# Mutating a nanobody against YbeY

The target is endoribonuclease YbeY from Neorickettsia sennetsu.

Target sequence: MLEIRITDPRWTKKLKNLDALLQKALECCLEGKKAEFSVVLTDDEFIRTLNKSYRGRDTPTNVLSFNYTNEQIGIGIIGEVILSFDRLVIEALENEIKFEDHLLHMFIHGVLHVLGYDHSSDRETLAMEKKEEEILKKLALLG

Starting nanobody, numbered sequentially along the chain: DVQLVESGGGLVQPGGSLRLSCAASESISDNLGIAWYRQGPGEQRELVAVIRILGSIKYADSVKGRFTISRDNAKNMVYLLMSNLRPEDTAVYYCNRAIDNPWGQGTQVTVSS

Co-folded model of the target and the binder:
């Protein structure tokens, strides 16, 4: 289950099927696990204030994620992913990729963090990237 | 880091009510997430209730309809109103935010006849 909160109208102007797209992406990440997620589709200004308050960095970032369940395994997860429109548009342009594909990748990345993946080591980074790739491939087949 | 101090715990009979308070060292209102957790004897710490980014609220299934989380922005306080308390609600209760914030000492709630 995904609750979608949009604080910047540029999101719906850029992509018309945001709800369906993100619901499918979450389902692929969860693989049947019980979870309640929220996604906040916002801008650089809002995410900068969160990044400063939570991580001590007064700068925008592309994605932030929050796990409110505190390492409870096998119990319903309550998670939240925050995405910056400005960062995603700039990054998609810089890397010559479609906005939709970059959005999906960043959203999946945020969800996997809530689900317990980490990238603090080379081994963990590789495992997380492989999982992200598997999920993106699965989404493409469903499409 | 935001310092969070829990208070309001105590001994209460089954069916009773209690209000816990969480005082923050700086503003935690508006757009920030904050939650109550509890840890019973020999148990892992578990989520009880959360106010998420932009204010939406979720409860653990075990407390839905009995507990209410709320925020008072003017006082930098978060509350947990607990009603119809049961012996299984016995725990140390903590408030915290979702990311890498130190845990406080908590406040003990004991539900016993």
């Amino acid at each position: 289950m995904l609750e979608i909160r949009i604080t910047d109208p540029r999101w719906t102007k850029k992509l018309k099927n945001l709800d369906a797209l993100l619901q499918k992406a979450l389902e692929c990440c969860l693989e049947g696990k019980k979870a309640e997620f929220s996604v906040v589709l916002t801008d650089d200004e809002f995410i900068r204030t969160l990044n400063k308050s939570y991580r001590g960095r007064d700068t925008p970032t592309n994605v932030l994620s929050f796990n409110y369940t505190n390492e409870q395994i096998g119990i319903g997860i309550i998670g939240e992913v925050i995405l910056s429109f400005d960062r995603l548009v700039i990054e998609a342009l810089e890397n010559e990729i479609k906005f939709e594909d970059h959005l999906l990748h960043m959203f999946i990345h945020g969800v996997l963090h809530v689900l317990g993946y980490d990238h603090s080591s080379d081994r963990e980074t590789l495992a997380m990237e492989k999982k992200e790739e598997e999920i993106l491939k699965k989404l493409a087949l469903l499409g | 880091d935001v310092q969070l101090v829990e208070s309001g715990g105590g001994l209460v009979q089954p069916g009773g009510s209690l209000r816990l308070s969480c005082a923050a060292s700086e503003s935690i209102s508006d757009n920030l997430g904050i939650a109550w957790y509890r840890q019973g004897p020999g148990e892992q710490r578990e989520l009880v209730a959360v106010i998420r980014i932009l204010g939406s609220i979720k409860y653990a299934d075990s407390v839905k309809g009995r507990f209410t989380i709320s925020r008072d922005n003017a006082k930098n306080m978060v509350y947990l109103l607990m009603s119809n308390l049961r012996p299984e609600d016995t725990a140390v209760y903590y408030c915290n935010r979702a990311i890498d914030n130190p845990w406080g000492q908590g406040t003990q709630v004991t539900v016993s006849s």

All structures and effects described here come from computer predictions, and none is measured.

## CDR3 and the loops beside it

What does I to V at position 99, in the binder's CDR3, do?

Prediction: The mutation is predicted to be neutral. I99 rests against target F66, whereas the shorter valine only grazes F66 and N67, so this contact seems to contribute little. The starting design remains the parent sequence.

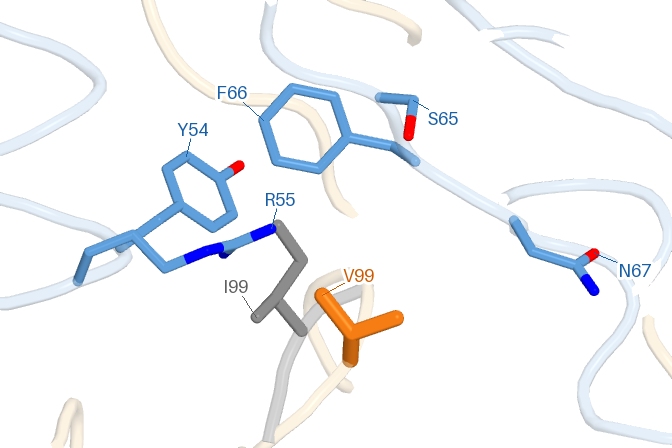
I to V at position 99 near target F66 and N67, with the old side chain gray, the new one orange and target residues blue. Here and below, any dashes link polar atoms that lie close in one sampled model; the text follows the consensus of the predictions, so the two can differ.

How does a design with N to W at position 31, in CDR1, and I to F at position 99 compare?

Prediction: Computed binding goes down, so neither is kept. Binder N31 lies against target F46, but tryptophan leaves it and only brushes target Y54. Binder F99 reaches target Y54 and F66, while neighboring A98 loses F66. The larger rings may displace useful contacts, though neither mutation is tested alone.

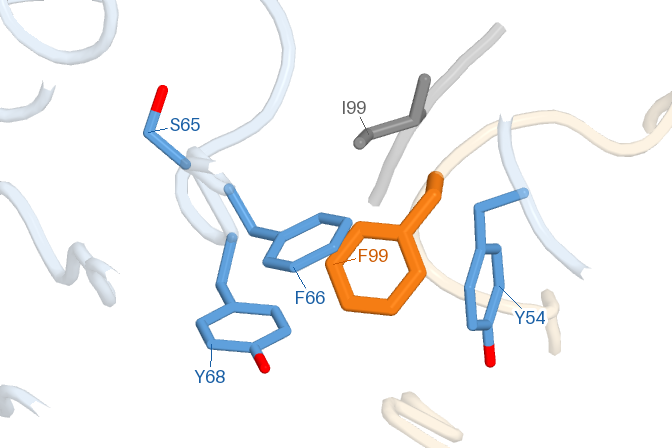
I to F at position 99, with target Y54, F66 and Y68.

What follows from R to A at position 52, in CDR2, with I to V at position 99?

Prediction: Predicted affinity is about the same, and the parent sequence stays. Binder R52 forms a salt bridge with target E3 and leans on Y68 and E80; alanine keeps only faint contact. Binder S56 and K58 now engage target E3, which may compensate, and V99 moves toward target Y68, T69 and N70.

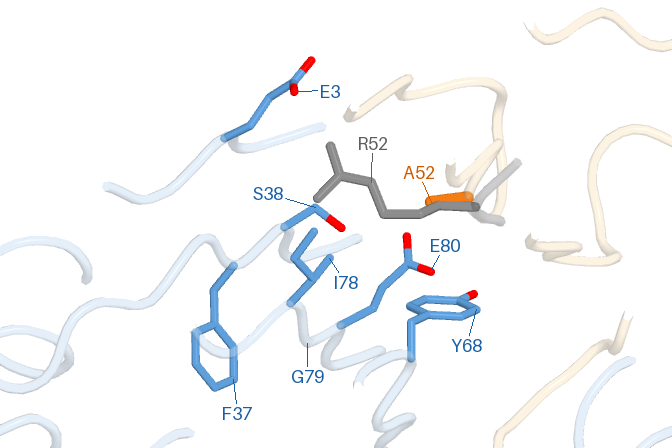
R to A at position 52, with target E3, S38, Y68 and E80.

## CDR2 and the target's strands

What happens with L to K at position 32, V to L at position 50, I to Y at position 53 and K to R at position 58?

Prediction: This design underperforms by a wide margin in silico and is dropped. The model cannot place it reliably, so its contacts are unknown. In the parent sequence, L32 meets target Y54, V50 meets Y68, K58 pairs with E36, and I53 nestles among target F46, L50, E80 and I82. A new charge at 32 or a bulky ring at 53 could disrupt this largely hydrophobic fit.

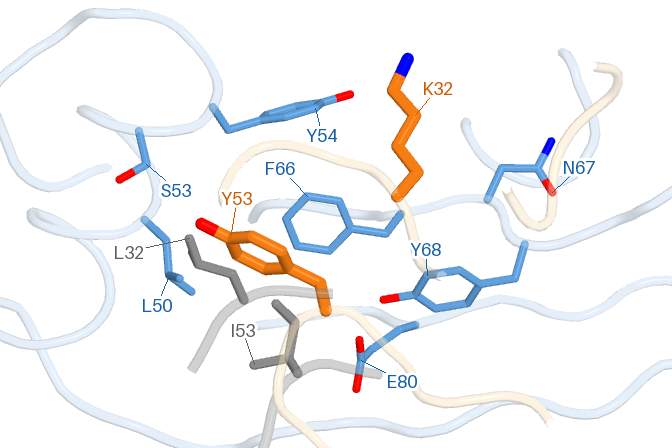
I to Y at position 53 and L to K at position 32, with target L50, Y54, F66 and E80.

How does the binder respond to K to R at position 58 with N to L at position 101, in CDR3?

Prediction: The pair is predicted to be beneficial and enters the parent sequence. Binder R58 keeps the salt bridge to target E36 and adds contact with I78. Neither residue at 101 touches the target consistently here. The added contact is a plausible cause, but the mutations are not separated.

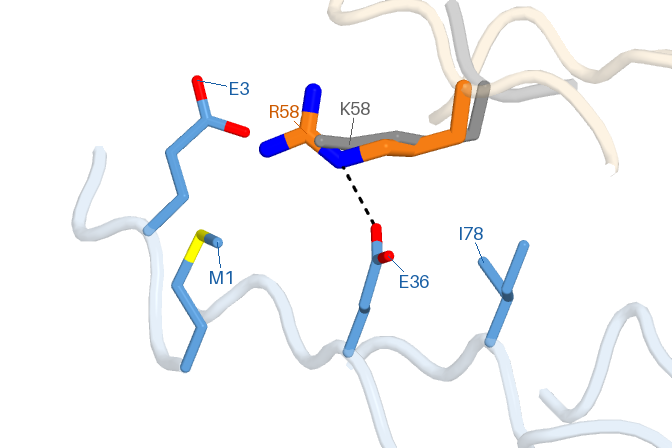
K to R at position 58, with target E3, E36 and I78.

What is the effect of V to I at position 50 and L to Y at position 54, both in CDR2?

Prediction: Computed binding holds level, and neither is kept. Binder I50 retains target Y68 and adds I78. The tyrosine stays against target R5 and F46, gaining T7 but losing V40 and a backbone hydrogen bond to R5. Gains and losses may cancel.

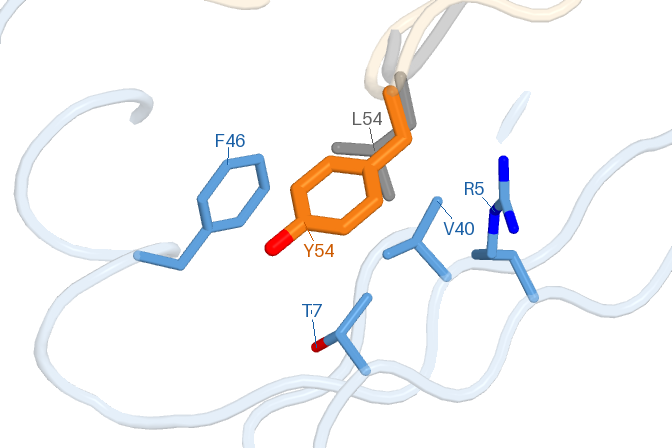
L to Y at position 54, with target R5, T7, V40 and F46.

What does R to L at position 52 do on its own?

Prediction: Predicted affinity is higher, and L52 joins the parent sequence. Leucine gives up the salt bridge to target E3 but still lies against Y68 and E80, and binder framework residue Y37 gains side-chain contact with Y68. Leucine probably covers this surface better than alanine while avoiding the cost of partly burying a charge.

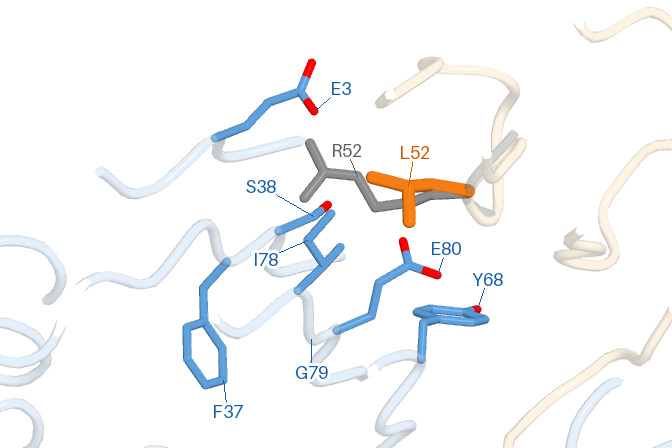
R to L at position 52, with target E3, Y68, I78 and E80.

## The loops around target Y54 and Y68

How does a design with I to Y at position 99 and L to N at position 101 fare?

Prediction: It performs like the parent sequence in silico and is not kept. In that parent, I99 makes a backbone hydrogen bond with target N67 and touches Y68 and T69, while L101 now meets target Y54. The new tyrosine lies against target Y54 and R55 instead, and binder N101 has no lasting contact. CDR3 seems to trade one arrangement for a comparable one.

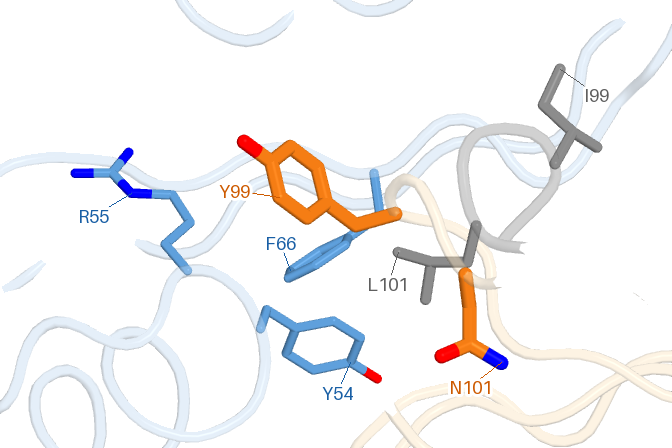
I to Y at position 99 and L to N at position 101 near target Y54, R55 and F66, with the old binder overlaid on the new pose.

What comes of N to D at position 31 and G to R at position 33, both in CDR1?

Prediction: Computed binding goes down sharply, and the design is discarded. Binder D31 still touches target F46. R33 keeps glycine's backbone hydrogen bond to target Y54, reaches Y68 and forms a salt bridge with E71. However, the binder shifts, and its Y37 loses its hold on target Y68. The long arginine may be crowding the interface.

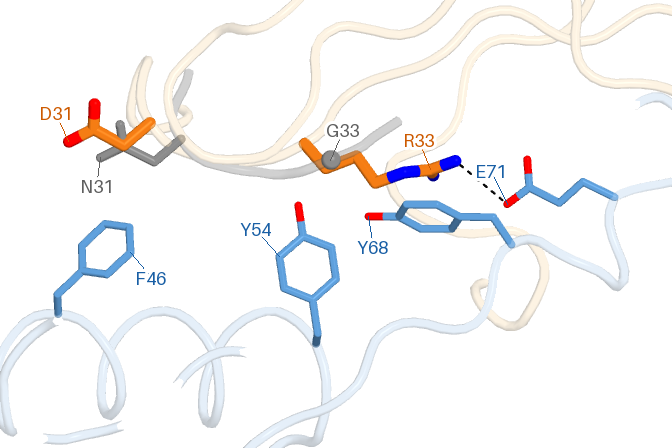
G to R at position 33 and N to D at position 31, with target F46, Y54, Y68 and E71.

## The hydrophobic patch around target F46

What results from L to F at position 52, I to M at position 53, L to F at position 54 and S to N at position 56?

Prediction: Together they are predicted to be neutral, so the parent sequence stands. Binder F52 adds target S38 and I78, and F54 adds T7. Binder M53 loses target F46 but keeps the backbone hydrogen bond to E80, while N56 bonds to E3 and no longer to R5. CDR1 also releases target Y54. The patch appears to tolerate these hydrophobic replacements without a net gain.

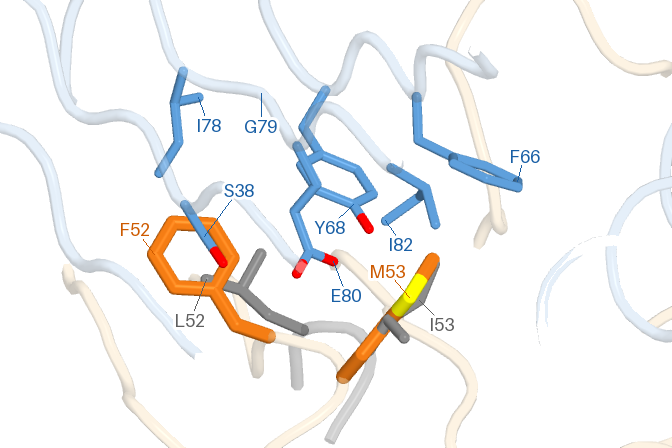
I to M at position 53 and L to F at position 52, with target F66, Y68, E80 and I82.

What about I to P at position 53, R to H at position 97, A to T at position 98 and L to R at position 101?

Prediction: Predicted affinity is lower, and none is retained. The binder shifts, and P53 leaves target F46, L50, F66 and I82 for R5 and S38. Proline has no backbone NH, which may explain the lost hydrogen bond to target E80. In CDR3, H97 trades hydrogen bonds with target S53 for one with Y54, T98 bonds to N67, and R101 stays against Y54. These contacts apparently cannot make up the loss.

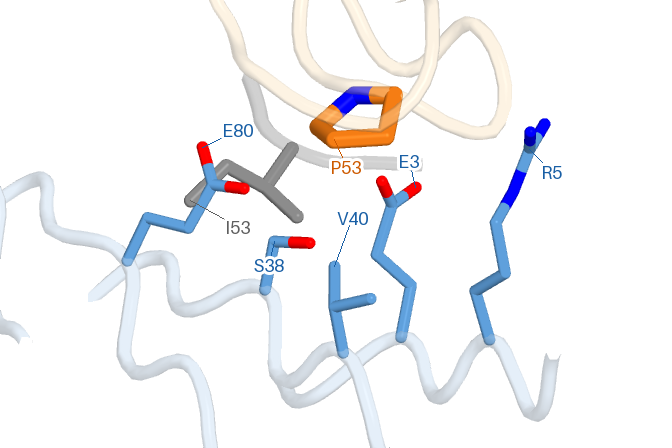
I to P at position 53 near target R5, S38 and E80, with the old binder overlaid on the new pose.

What does L to R at position 54 do?

Prediction: It is predicted to be deleterious, so leucine stays. Binder L54 touches target R5, V40 and F46, whereas arginine loses F46. Giving up a hydrophobic contact and placing a positive charge beside target R5 probably both cost binding.

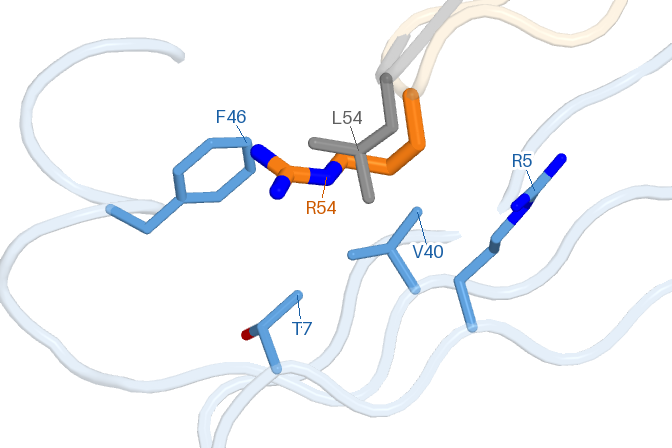
L to R at position 54, with target R5, V40 and F46.

How do G to R at position 33, L to I at position 52, S to D at position 56 and R to S at position 97 act together?

Prediction: The design falls far below the parent sequence in silico and is set aside. Binder R33 keeps the backbone bond to target Y54, but the pose moves and I52 loses target Y68. Binder D56 forms a salt bridge with target R5 while sitting near the like-charged E3, and S97 loses the bonds to target S53. Any could contribute, although R33 again accompanies a displaced binder.

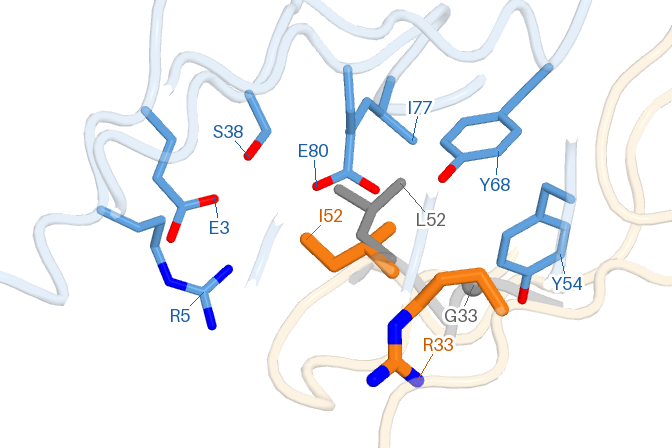
L to I at position 52 and G to R at position 33, with target Y54, Y68, I77 and E80.

What does L to F at position 54 do by itself?

Prediction: Computed binding is essentially unchanged, and leucine is retained. Phenylalanine keeps target R5, V40 and F46 and adds T7, while binder I53 loses target L50. This site seems to need a hydrophobic surface more than a particular size.

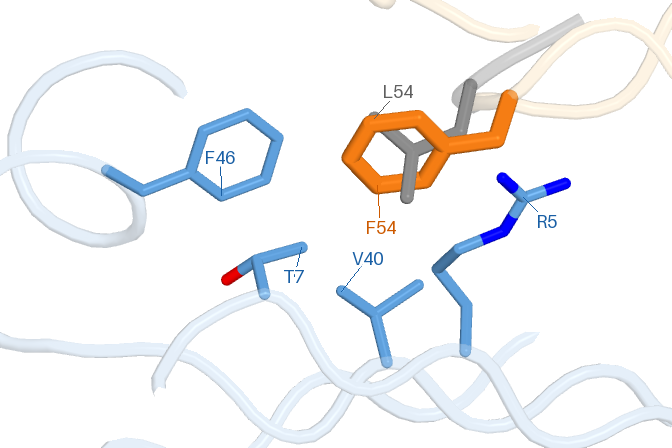
L to F at position 54, with target R5, T7, V40 and F46.

What is the outcome of G to T at position 33 with I to W at position 53?

Prediction: Predicted affinity is much lower, so both are discarded. Binder T33 contacts target Y68 and E80 but loses the backbone bond to Y54. W53 lies against target R5, V40 and F46, abandoning L50, F66, I82 and the bond to E80. Tryptophan looks too large for isoleucine's pocket, though threonine may share the blame.

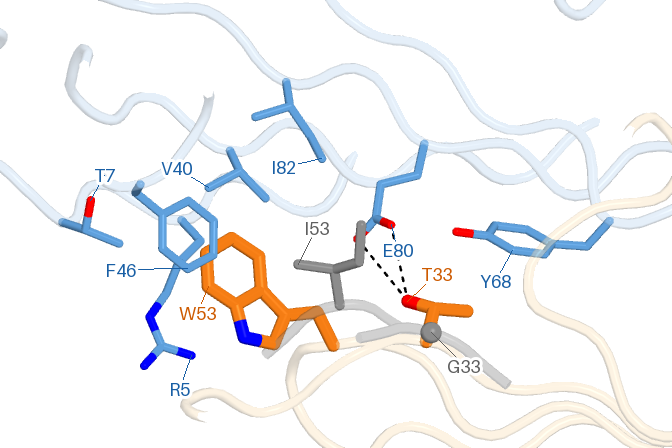
I to W at position 53 and G to T at position 33, with target V40, F46, Y68 and E80.

## Target Y54 and the loop after N67

What happens with R to I at position 58, R to P at position 97, I to Y at position 99 and L to N at position 101?

Prediction: This design outperforms the parent sequence in silico and replaces it. Binder I58 keeps target I78 without the salt bridges to E3 and E36. P97 gives up hydrogen bonds to target S53 but, like N101, rests against Y54. Y99 preserves the backbone bond with target N67 and lies along T69 and N70. CDR1 moves from target Y54 toward T49, L50 and S53. Because the mutations at 99 and 101 were neutral as a pair, the gain probably involves 58 or 97, perhaps through proline stiffening CDR3.

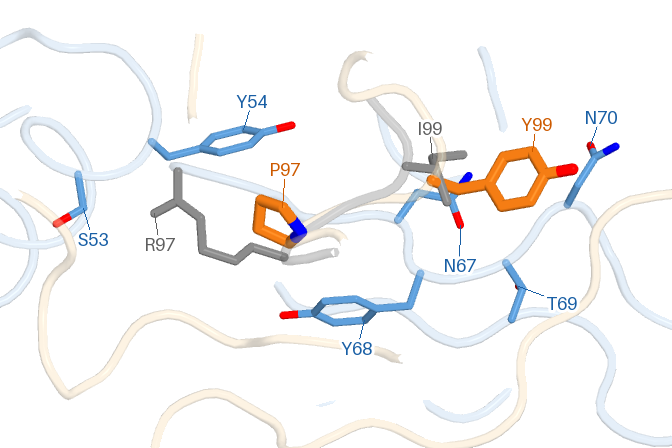
I to Y at position 99 and R to P at position 97, with target Y54, N67, T69 and N70.

What does G to A at position 33 do?

Prediction: Computed binding goes down, and glycine stays. Binder G33 only skims target Y68; alanine presses against it and restores the backbone bond to Y54. Yet binder S29 loses target T49 and S53, and L32 loses L50. Even a methyl group seems enough to disturb the way CDR1 sits.

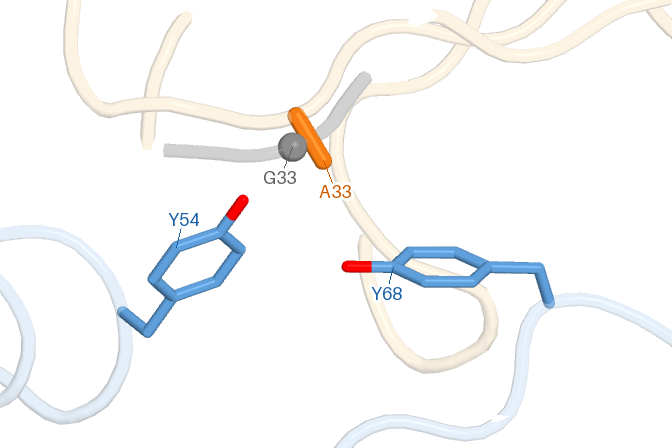
G to A at position 33, with target Y54 and Y68.

## The interface as a whole

The best design carries R to L at position 52, K to I at position 58, R to P at position 97 and I to Y at position 99. Its predicted affinity is far higher than that of the starting design, and its interface is modelled with confidence.

Final sequence: DVQLVESGGGLVQPGGSLRLSCAASESISDNLGIAWYRQGPGEQRELVAVILILGSIIYADSVKGRFTISRDNAKNMVYLLMSNLRPEDTAVYYCNPAYDNPWGQGTQVTVSS

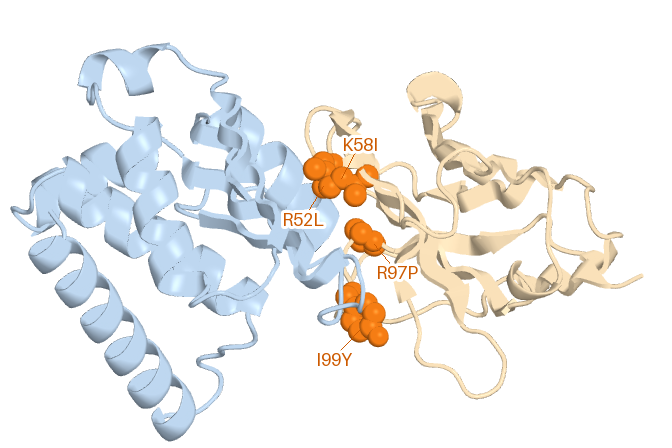
The whole final complex, with the target pale blue, the binder pale orange and side chains that differ from the start as orange spheres.

The predictions favor a hydrophobic CDR2. Binder I53 fills the pocket of target F46, L50, F66 and I82, with its backbone bonded to E80. Leucine suits position 52, against target Y68 and E80, and leucine or phenylalanine suits 54, against V40 and F46. Position 58 can meet target I78 without carrying a charge.

Around this core, the favored design has binder Y37 and V50 against target Y68, P97 against Y54, and the backbone of Y99 paired with N67. Position 99 appears fairly tolerant. Position 33 favors glycine, since every design with a side chain there has lower predicted affinity.

The predictions argue against arginine at 54 and, less certainly because other mutations accompany them, against proline or large aromatics at 53. Salt bridges alone are a poor guide: computed binding here tends to follow a snug hydrophobic fit.